Side-chain swaps in an antibody Fv against a Nitrospira BolA family protein

The target was a BolA family transcriptional regulator from Nitrospira, possibly a single domain of it: MAGKFLRTDRTSRGGLVITEETLTDYIRKGMPDAAVTVTDRTGTGDHLKVFVISSAFEGKTLLDRHRMIYQALDVPLKDGRIHALELTAKTPEETGKTSD

The starting binder was an antibody Fv, its heavy (HC) and light (LC) chains each numbered sequentially: VH: EVQLVQSGAEVKKPGESLKISCKGSGYIFLINNVGWVRQMPGKGLEWMGMILPLISHTRYSPSFQGQVTISADKSITTAYLQWSSLKASDTAMYYCARELYEDGDIKLDPWGQGTLVTVSS VL: DIVMTQTPLSSPVTLGQPASISCRSSQSLLGEDGNSYLSWLQQRPGQPPRLLIYKASNRFSGVPDRFSGSGAGTDFTLKISRVEAEDVGVYYCMQTMGPSLTFGGGTKVEIK

The two are predicted to dock like this:
Amino acid sequence: MAGKFLRTDRTSRGGLVITEETLTDYIRKGMPDAAVTVTDRTGTGDHLKVFVISSAFEGKTLLDRHRMIYQALDVPLKDGRIHALELTAKTPEETGKTSD
Amino acid sequence: EVQLVQSGAEVKKPGESLKISCKGSGYIFLINNVGWVRQMPGKGLEWMGMILPLISHTRYSPSFQGQVTISADKSITTAYLQWSSLKASDTAMYYCARELYEDGDIKLDPWGQGTLVTVSS
Amino acid sequence: DIVMTQTPLSSPVTLGQPASISCRSSQSLLGEDGNSYLSWLQQRPGQPPRLLIYKASNRFSGVPDRFSGSGAGTDFTLKISRVEAEDVGVYYCMQTMGPSLTFGGGTKVEIK
Repeated sequence: MAGKFLRTDRTSRGGLVITEETLTDYIRKGMPDAAVTVTDRTGTGDHLKVFVISSAFEGKTLLDRHRMIYQALDVPLKDGRIHALELTAKTPEETGKTSD
Repeated sequence: EVQLVQSGAEVKKPGESLKISCKGSGYIFLINNVGWVRQMPGKGLEWMGMILPLISHTRYSPSFQGQVTISADKSITTAYLQWSSLKASDTAMYYCARELYEDGDIKLDPWGQGTLVTVSS
Repeated sequence: DIVMTQTPLSSPVTLGQPASISCRSSQSLLGEDGNSYLSWLQQRPGQPPRLLIYKASNRFSGVPDRFSGSGAGTDFTLKISRVEAEDVGVYYCMQTMGPSLTFGGGTKVEIK
């Protein structure tokens, strides 16, 4: 959770930026168990690093996982709230190493 | 080897249509943006827009919105830039570049070799 | 759009001597993470551009260490410590923070 919060301020062009909560809500529509971390390094609210953990990724290729996340975020991509995404998509097992 | 290979030079007349291509290889084409950059003769660089091929998501510079169409054919890992009606002012070198977004920044690497488009009556 | 202004327009240098190129942005490029989102590109005669520097000071893979970037916020500098013949070309700054990518007007480096 150490990432920066998305700001909810309007852009200089009057558009809205997306909050981490709203972004998480989009992802959870298709992946109800998703844990989502959003980092906004620029502070502009539209160049985002998004880390998603979900069991929905079990058995999925990198391409499939990316497709699932991009499909979930179709609306904010199309309306310009998101300009650039850096994605990490893992299963819970891949992050926690259950054998430890 | 990561490469972008563009279609050859074009000589056209005003009013004609044109579609130029940019084929990517050596990397995962579908998940990396392809950007298009114009360089008018003797001038600097202008970003025109991009496509993310996986979902056919495009974004355009305001200066080019409605002036060109960016598209991709996922099956042959190829992005396109096209005009429905060329103008003499479209005479330029056109580059494609991979827009790699990692570590919080967009990196334009690699670039295609360029496609020279000449539009004259 | 974020306007990028480069100086000088042309920088004739003696082989083996340093070159310094300035870039100024109309808005701050400083991110909340403390990085500045400014890249430098090189375009040799007859070639496509290539990436030299990203995030103001990070050399891209394969770029010789005679190239260095510095600055933050709105004022940036590219330095070539000892210009070689292969460094002839036009250098562009590019911002990656705004909704569109925008470039400086270019600085031509040439051997005098």

All structures and binding outcomes here were computed predictions, and none was measured in an experiment.

The first variant carried HC p.Leu52Tyr, at a CDR-H2 leucine that rested against target Tyr70. With this swap, the binder was predicted to bind worse than the starting design. No reliable pose emerged, so the new contacts were unknown, but tyrosine may have been too bulky to fit beside the target helix.

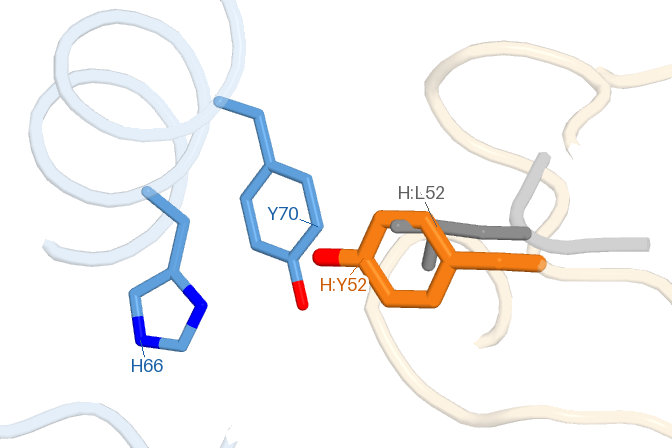
HC p.Leu52Tyr is shown near target His66 and Tyr70, with the old side chain gray, the new one orange and target residues blue. The close-ups each come from a single predicted structure, whose polar contacts are dashed; the text follows the consensus of the predictions, so the two can differ.

LC p.Pro99Asp replaced a CDR-L3 proline that grazed target His83. The swap weakened predicted affinity relative to the start, which remained the running best. The binder could not be placed with confidence. Proline restricts backbone motion, so its removal may have loosened the loop.

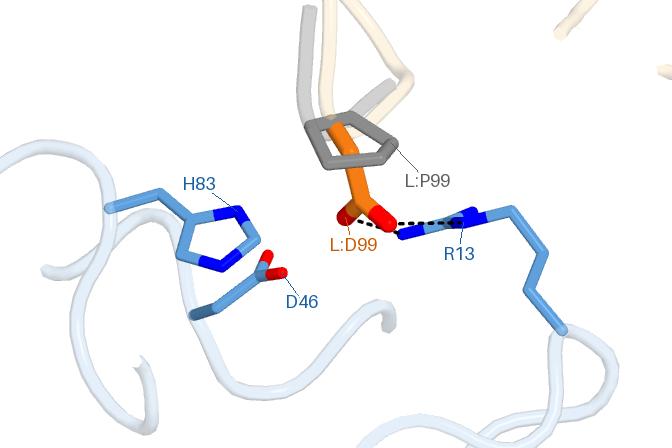
LC p.Pro99Asp is shown with target Arg13, Asp46 and His83.

HC p.His57Phe changed a CDR-H2 histidine that lay against target Leu77. The modelled hold on the target became looser, and the pose was uncertain. Although phenylalanine might seem a natural partner for leucine, histidine's smaller size or its polarity perhaps suited this site better.

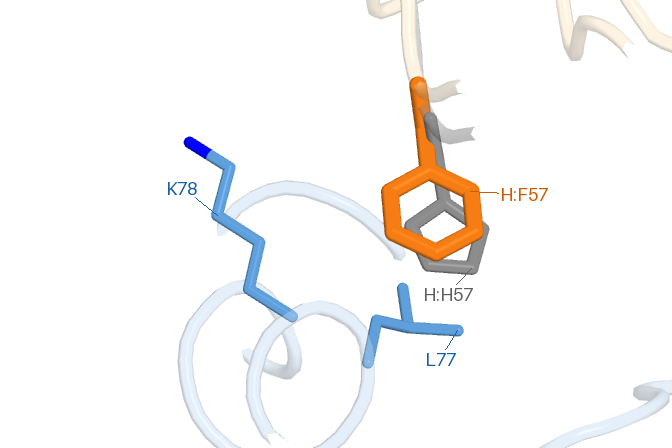
HC p.His57Phe is shown with target Leu77 and Lys78.

The next variant paired HC p.Ile106Ala in CDR-H3 with LC p.Leu30Ile in CDR-L1. The original isoleucine brushed target His47 and Ala84, and the leucine brushed target Thr42. With both swaps, the binder was expected to bind worse than the running best. There was no dependable structure to inspect. Alanine may have left a gap, but the two effects could not be separated.

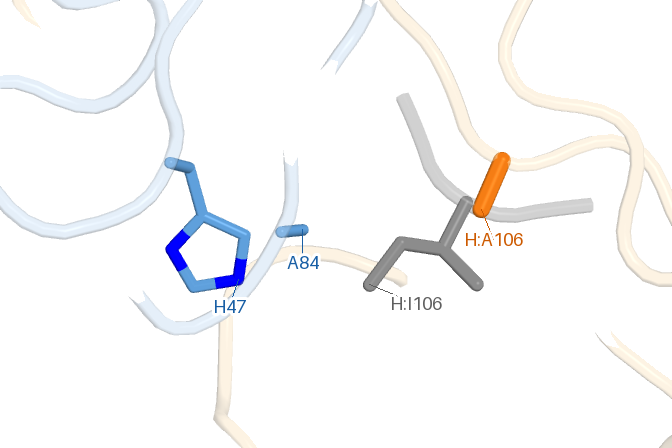
HC p.Ile106Ala is shown with target His47 and Ala84.

HC p.Tyr101Trp in CDR-H3 came with LC p.Gly98Tyr in CDR-L3. The original tyrosine hydrogen-bonded to the backbone of target His47 and lay across the strand residues His47, Ala84, Leu85 and Glu86, while the glycine only skimmed His47. The pair lowered predicted affinity and left the pose unresolved. Both swaps added bulk, so crowding at either site was plausible.

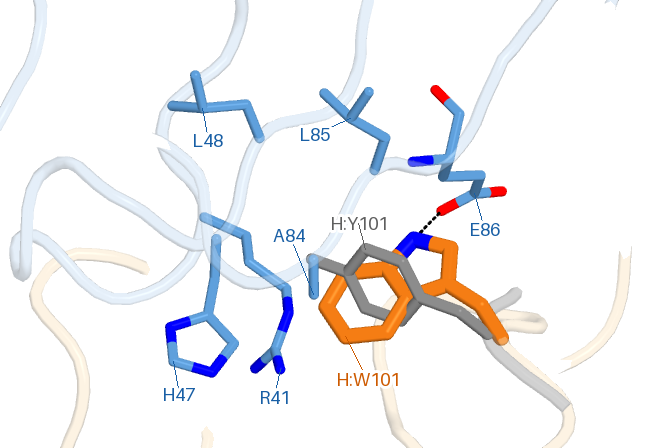
HC p.Tyr101Trp is shown with target His47, Ala84, Leu85 and Glu86.

HC p.Arg59Thr removed a CDR-H2 arginine that leaned on target His83 and hydrogen-bonded to its backbone. The computed effect was a looser hold. The new arrangement could not be trusted, but threonine was probably too short to reach this target loop as arginine had.

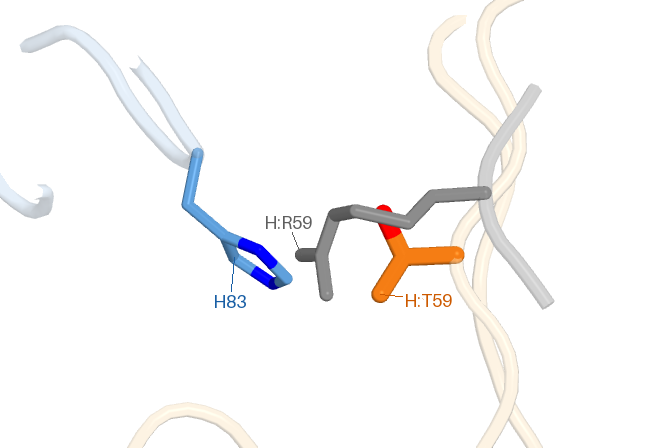
HC p.Arg59Thr is shown with target His83.

HC p.Ile28Ser altered a CDR-H1 isoleucine in light contact with target Leu62 and Leu63. With serine there, the binder was predicted to bind worse. No clear binding mode was found. A small polar residue may have been a poor neighbor for these helical leucines, though so faint an original contact hardly explained the loss.

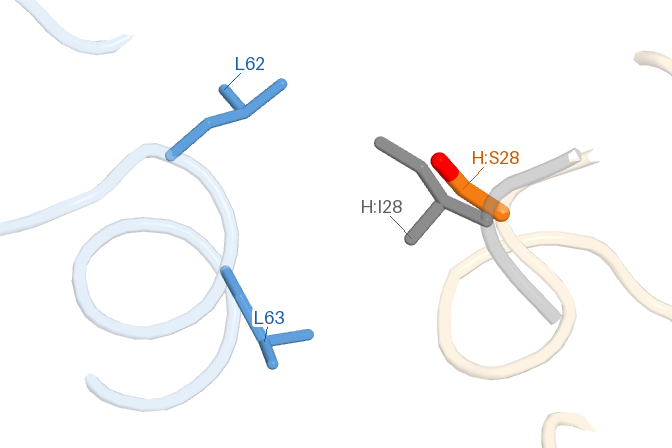
HC p.Ile28Ser is shown with target Leu62 and Leu63.

HC p.Ile55Val and LC p.Glu32Leu were then made together, still on the starting design. The CDR-H2 isoleucine touched target Tyr70. The CDR-L1 glutamate sat against target Gly43 and shared a backbone-to-backbone hydrogen bond with Arg41. The pair greatly improved predicted affinity, and both swaps were carried forward in the new running best.

HC Val55 still touched target Tyr70. LC Leu32 kept the glutamate's contacts and added packing and a backbone hydrogen bond with target Thr42, while HC Asp103 and Gly104 lost their backbone hydrogen bonds to target Glu86. An uncharged leucine may have let CDR-L1 settle closer to the target loop, since burying a carboxylate is costly. Neither swap was tested alone, however, so the credit belonged to the pair.

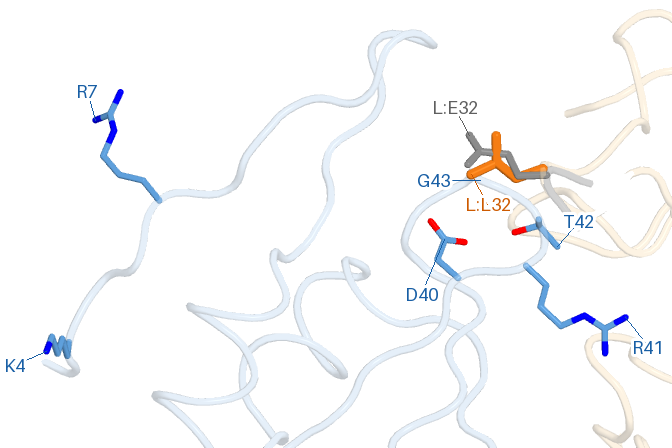
LC p.Glu32Leu is shown with target Asp40, Arg41, Thr42 and Gly43.

HC p.Leu54Tyr was combined with LC p.Met97Val. The CDR-H2 leucine rested on target His66 and Arg67, and the CDR-L3 methionine on target Thr42 and Thr44. The modelled hold was far looser than that of the running best.

HC Tyr54 met target Tyr70 instead, and LC Val97 only grazed target Arg13, Thr42 and Thr44. HC Leu30, Ile31 and Leu52 lost their respective contacts with target Leu63, His66 and Tyr70, while HC Ile28, Ile31 and Met50 picked up target Leu63, Tyr70 and His83. The ring may have disturbed packing along the helix, and valine probably lacked methionine's reach.

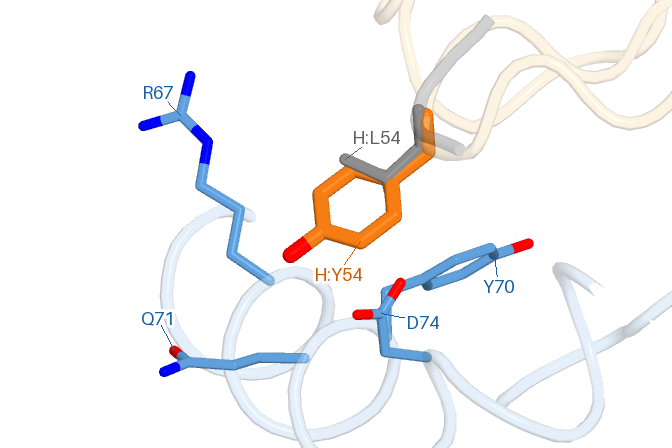
HC p.Leu54Tyr is shown with target Arg67, Tyr70, Gln71 and Asp74, the old binder overlaid on the new pose.

HC p.Leu54Tyr was also paired with LC p.Asp33Tyr. That CDR-L1 aspartate engaged target Arg41 through packing, a backbone hydrogen bond and a salt bridge. With these swaps, the binder was expected to bind worse.

The pose shifted. HC Tyr54 and Ile31 met target Tyr70, which HC Val55 left, and LC Tyr33 lay against target Thr39 and Arg41. That arginine lost its hydrogen bonds and salt bridges with LC position 33 and HC Asp103, but gained a salt bridge with HC Asp105 and packing from LC Tyr37. Removing its acidic partner may have hurt, though HC Tyr54 was an equally possible cause.

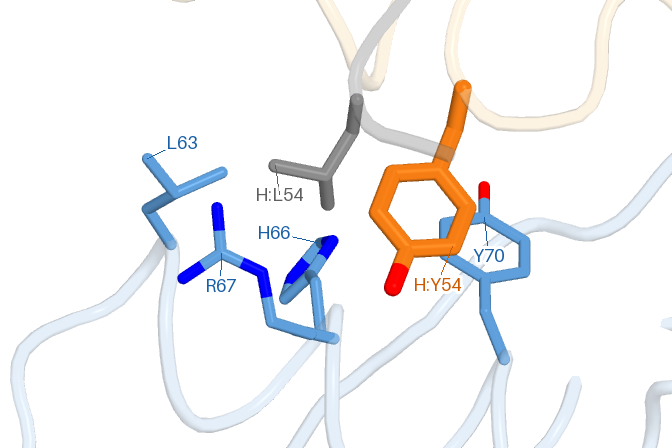
HC p.Leu54Tyr is shown with target Leu63, His66, Arg67 and Tyr70.

HC p.Leu54Val shortened the same leucine, alongside LC p.Ser28Asp at a CDR-L1 position with no lasting target contact. The pair weakened predicted affinity. HC Val54 kept target Arg67 but traded His66 for Tyr70, and LC Asp28 found no steady partner. HC Asp103 and Gly104 regained their backbone hydrogen bonds to target Glu86. Leucine may have fitted the helix better, although the added charge could also have mattered.

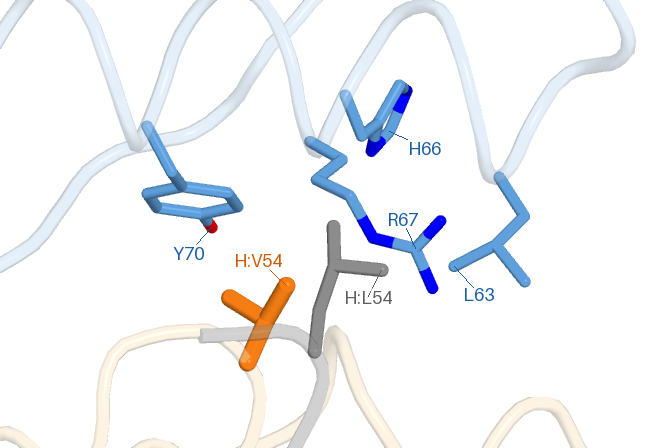
HC p.Leu54Val is shown with target Leu63, His66, Arg67 and Tyr70.

HC p.His57Leu and LC p.Gly98His replaced the histidine beside target Leu77 and the glycine that skimmed target His47. The computed hold loosened. HC Leu57 still touched target Leu77, and LC His98 brushed target Thr44. HC Arg59 gained hydrogen bonds to the backbone of target Leu77 and Ile82, but LC Pro99 lost the packing it had by then formed with target His83. As in earlier variants, either a hydrophobic replacement for HC His57 or extra bulk at LC position 98 may have been unfavorable.

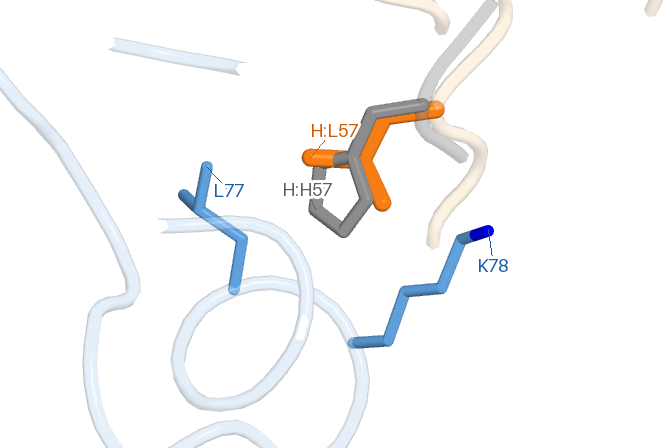
HC p.His57Leu is shown with target Leu77 and Lys78.

LC p.Tyr37His changed a CDR-L1 tyrosine that pressed against target Thr42. With this swap alone, the binder was predicted to bind far worse. No credible pose remained. The smaller, more polar ring probably could not cover the threonine or support the surrounding binder loops as well.

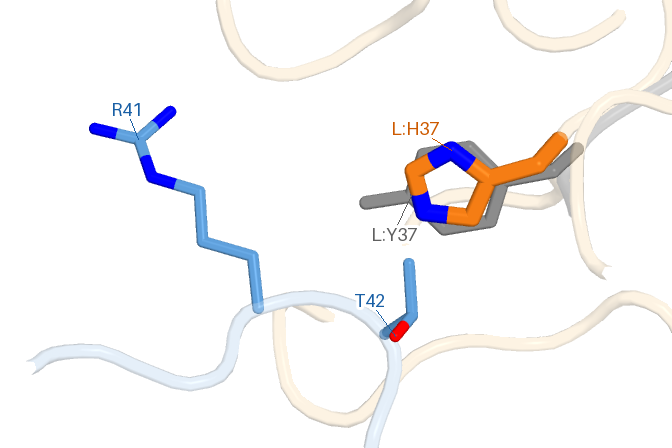
LC p.Tyr37His is shown with target Arg41 and Thr42.

HC p.Ile31Gln, at a CDR-H1 isoleucine touching target His66, was joined by LC p.Leu32Glu, which restored glutamate where leucine had engaged target Arg41, Thr42 and Gly43. Predicted affinity fell sharply, and the binder's placement became uncertain. This agreed with a preference for leucine at LC position 32 without proving it, because both swaps made a hydrophobic contact polar.

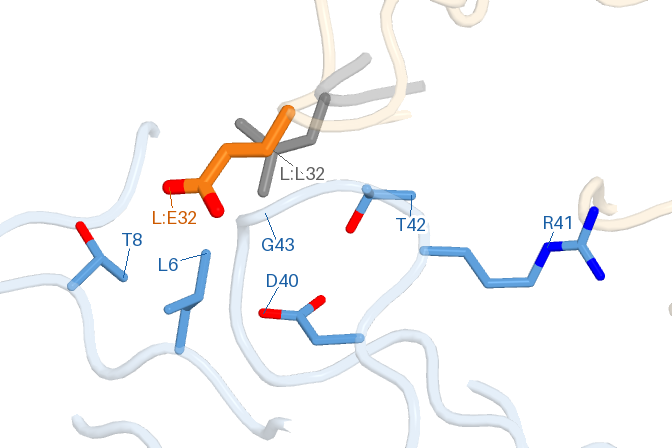
LC p.Leu32Glu is shown with target Asp40, Arg41, Thr42 and Gly43.

HC p.Tyr101Ile replaced the CDR-H3 tyrosine that spanned target His47, Ala84, Leu85 and Glu86 and hydrogen-bonded to the His47 backbone. The modelled hold became tighter, and this variant became the running best.

HC Ile101 touched only target Ala84 and Leu85, without the hydrogen bond. HC Asp103 exchanged its backbone hydrogen bond to target Arg41 for one to Glu86, despite coming near that like charge, and gained packing against Arg41. A compact aliphatic side chain may have suited the strand surface and given the loop room to settle, which would also fit the poorer prediction for the variant containing tryptophan here.

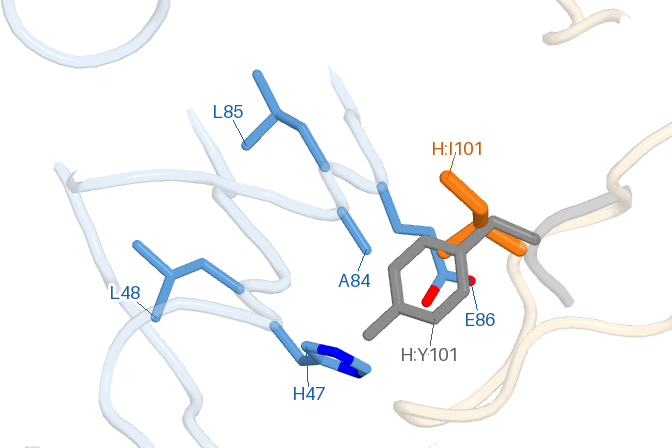
HC p.Tyr101Ile is shown with target His47, Ala84, Leu85 and Glu86.

HC p.Ile106Leu changed a CDR-H3 isoleucine that now sat against target His47 and Ala84. With leucine there, the binder was predicted to bind far worse than the running best. HC Leu106 made no stable target contact, HC Gly104 lost its backbone hydrogen bond to target His47, and HC Asp103 lost its packing against target Arg41. A new contact between HC Ile101 and target Glu86 and relief of the like-charge pairing did not compensate. Since leucine and isoleucine are isomers, the position of the branch probably mattered.

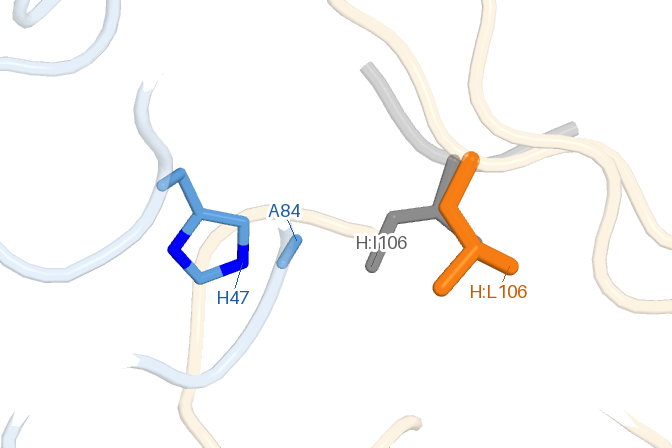
HC p.Ile106Leu is shown with target His47 and Ala84.

The best design overall carried HC p.Ile55Val, HC p.Tyr101Ile and LC p.Glu32Leu. It was predicted to bind far better than the start, with moderate confidence in the modelled interface. Its sequence was: VH: EVQLVQSGAEVKKPGESLKISCKGSGYIFLINNVGWVRQMPGKGLEWMGMILPLVSHTRYSPSFQGQVTISADKSITTAYLQWSSLKASDTAMYYCARELIEDGDIKLDPWGQGTLVTVSS VL: DIVMTQTPLSSPVTLGQPASISCRSSQSLLGLDGNSYLSWLQQRPGQPPRLLIYKASNRFSGVPDRFSGSGAGTDFTLKISRVEAEDVGVYYCMQTMGPSLTFGGGTKVEIK

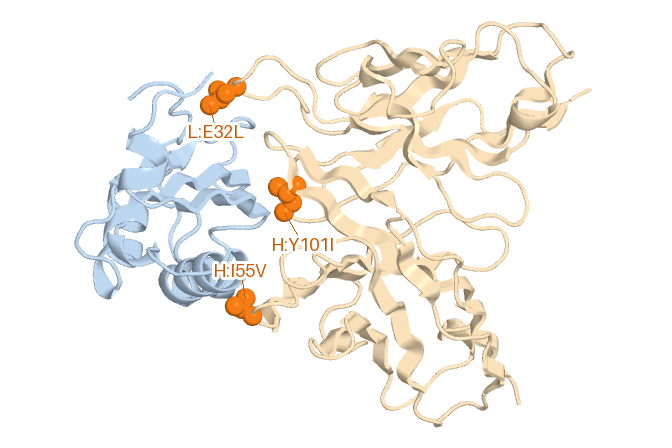
The whole final complex is shown with the target pale blue, the binder pale orange and the side chains that differ from the start as orange spheres.

Along the target loop from Arg41 to Thr44, the predictions favored backbone pairing surrounded by hydrophobic packing. LC Leu32, Tyr37 and Met97 covered the loop, and acidic LC Asp33 met its arginine. On the target strands, they favored isoleucine at both HC 101 and HC 106, each supported by a single swap.

On the target helix from Leu63 to Tyr70, the favored design used aliphatic side chains: HC Leu30, Ile31, Leu52, Leu54 and Val55, with HC Ile28 retained. It also kept HC His57 beside target Leu77, and the long HC Arg59 and rigid LC Pro99 beside target His83.

The predictions disfavored tyrosine at HC 52, phenylalanine at HC 57, leucine at HC 106, histidine at LC 37, and short polar or acidic replacements at HC 28, HC 59 and LC 99. Paired swaps argued less firmly against added bulk at HC 54, HC 101 or LC 98, shortening HC Leu54 or LC Met97, losing the charge of LC Asp33, and polar residues at HC 31 or LC 32. Overall, predicted binding seemed to depend more on a close match of shape than on larger side chains or extra hydrogen bonds.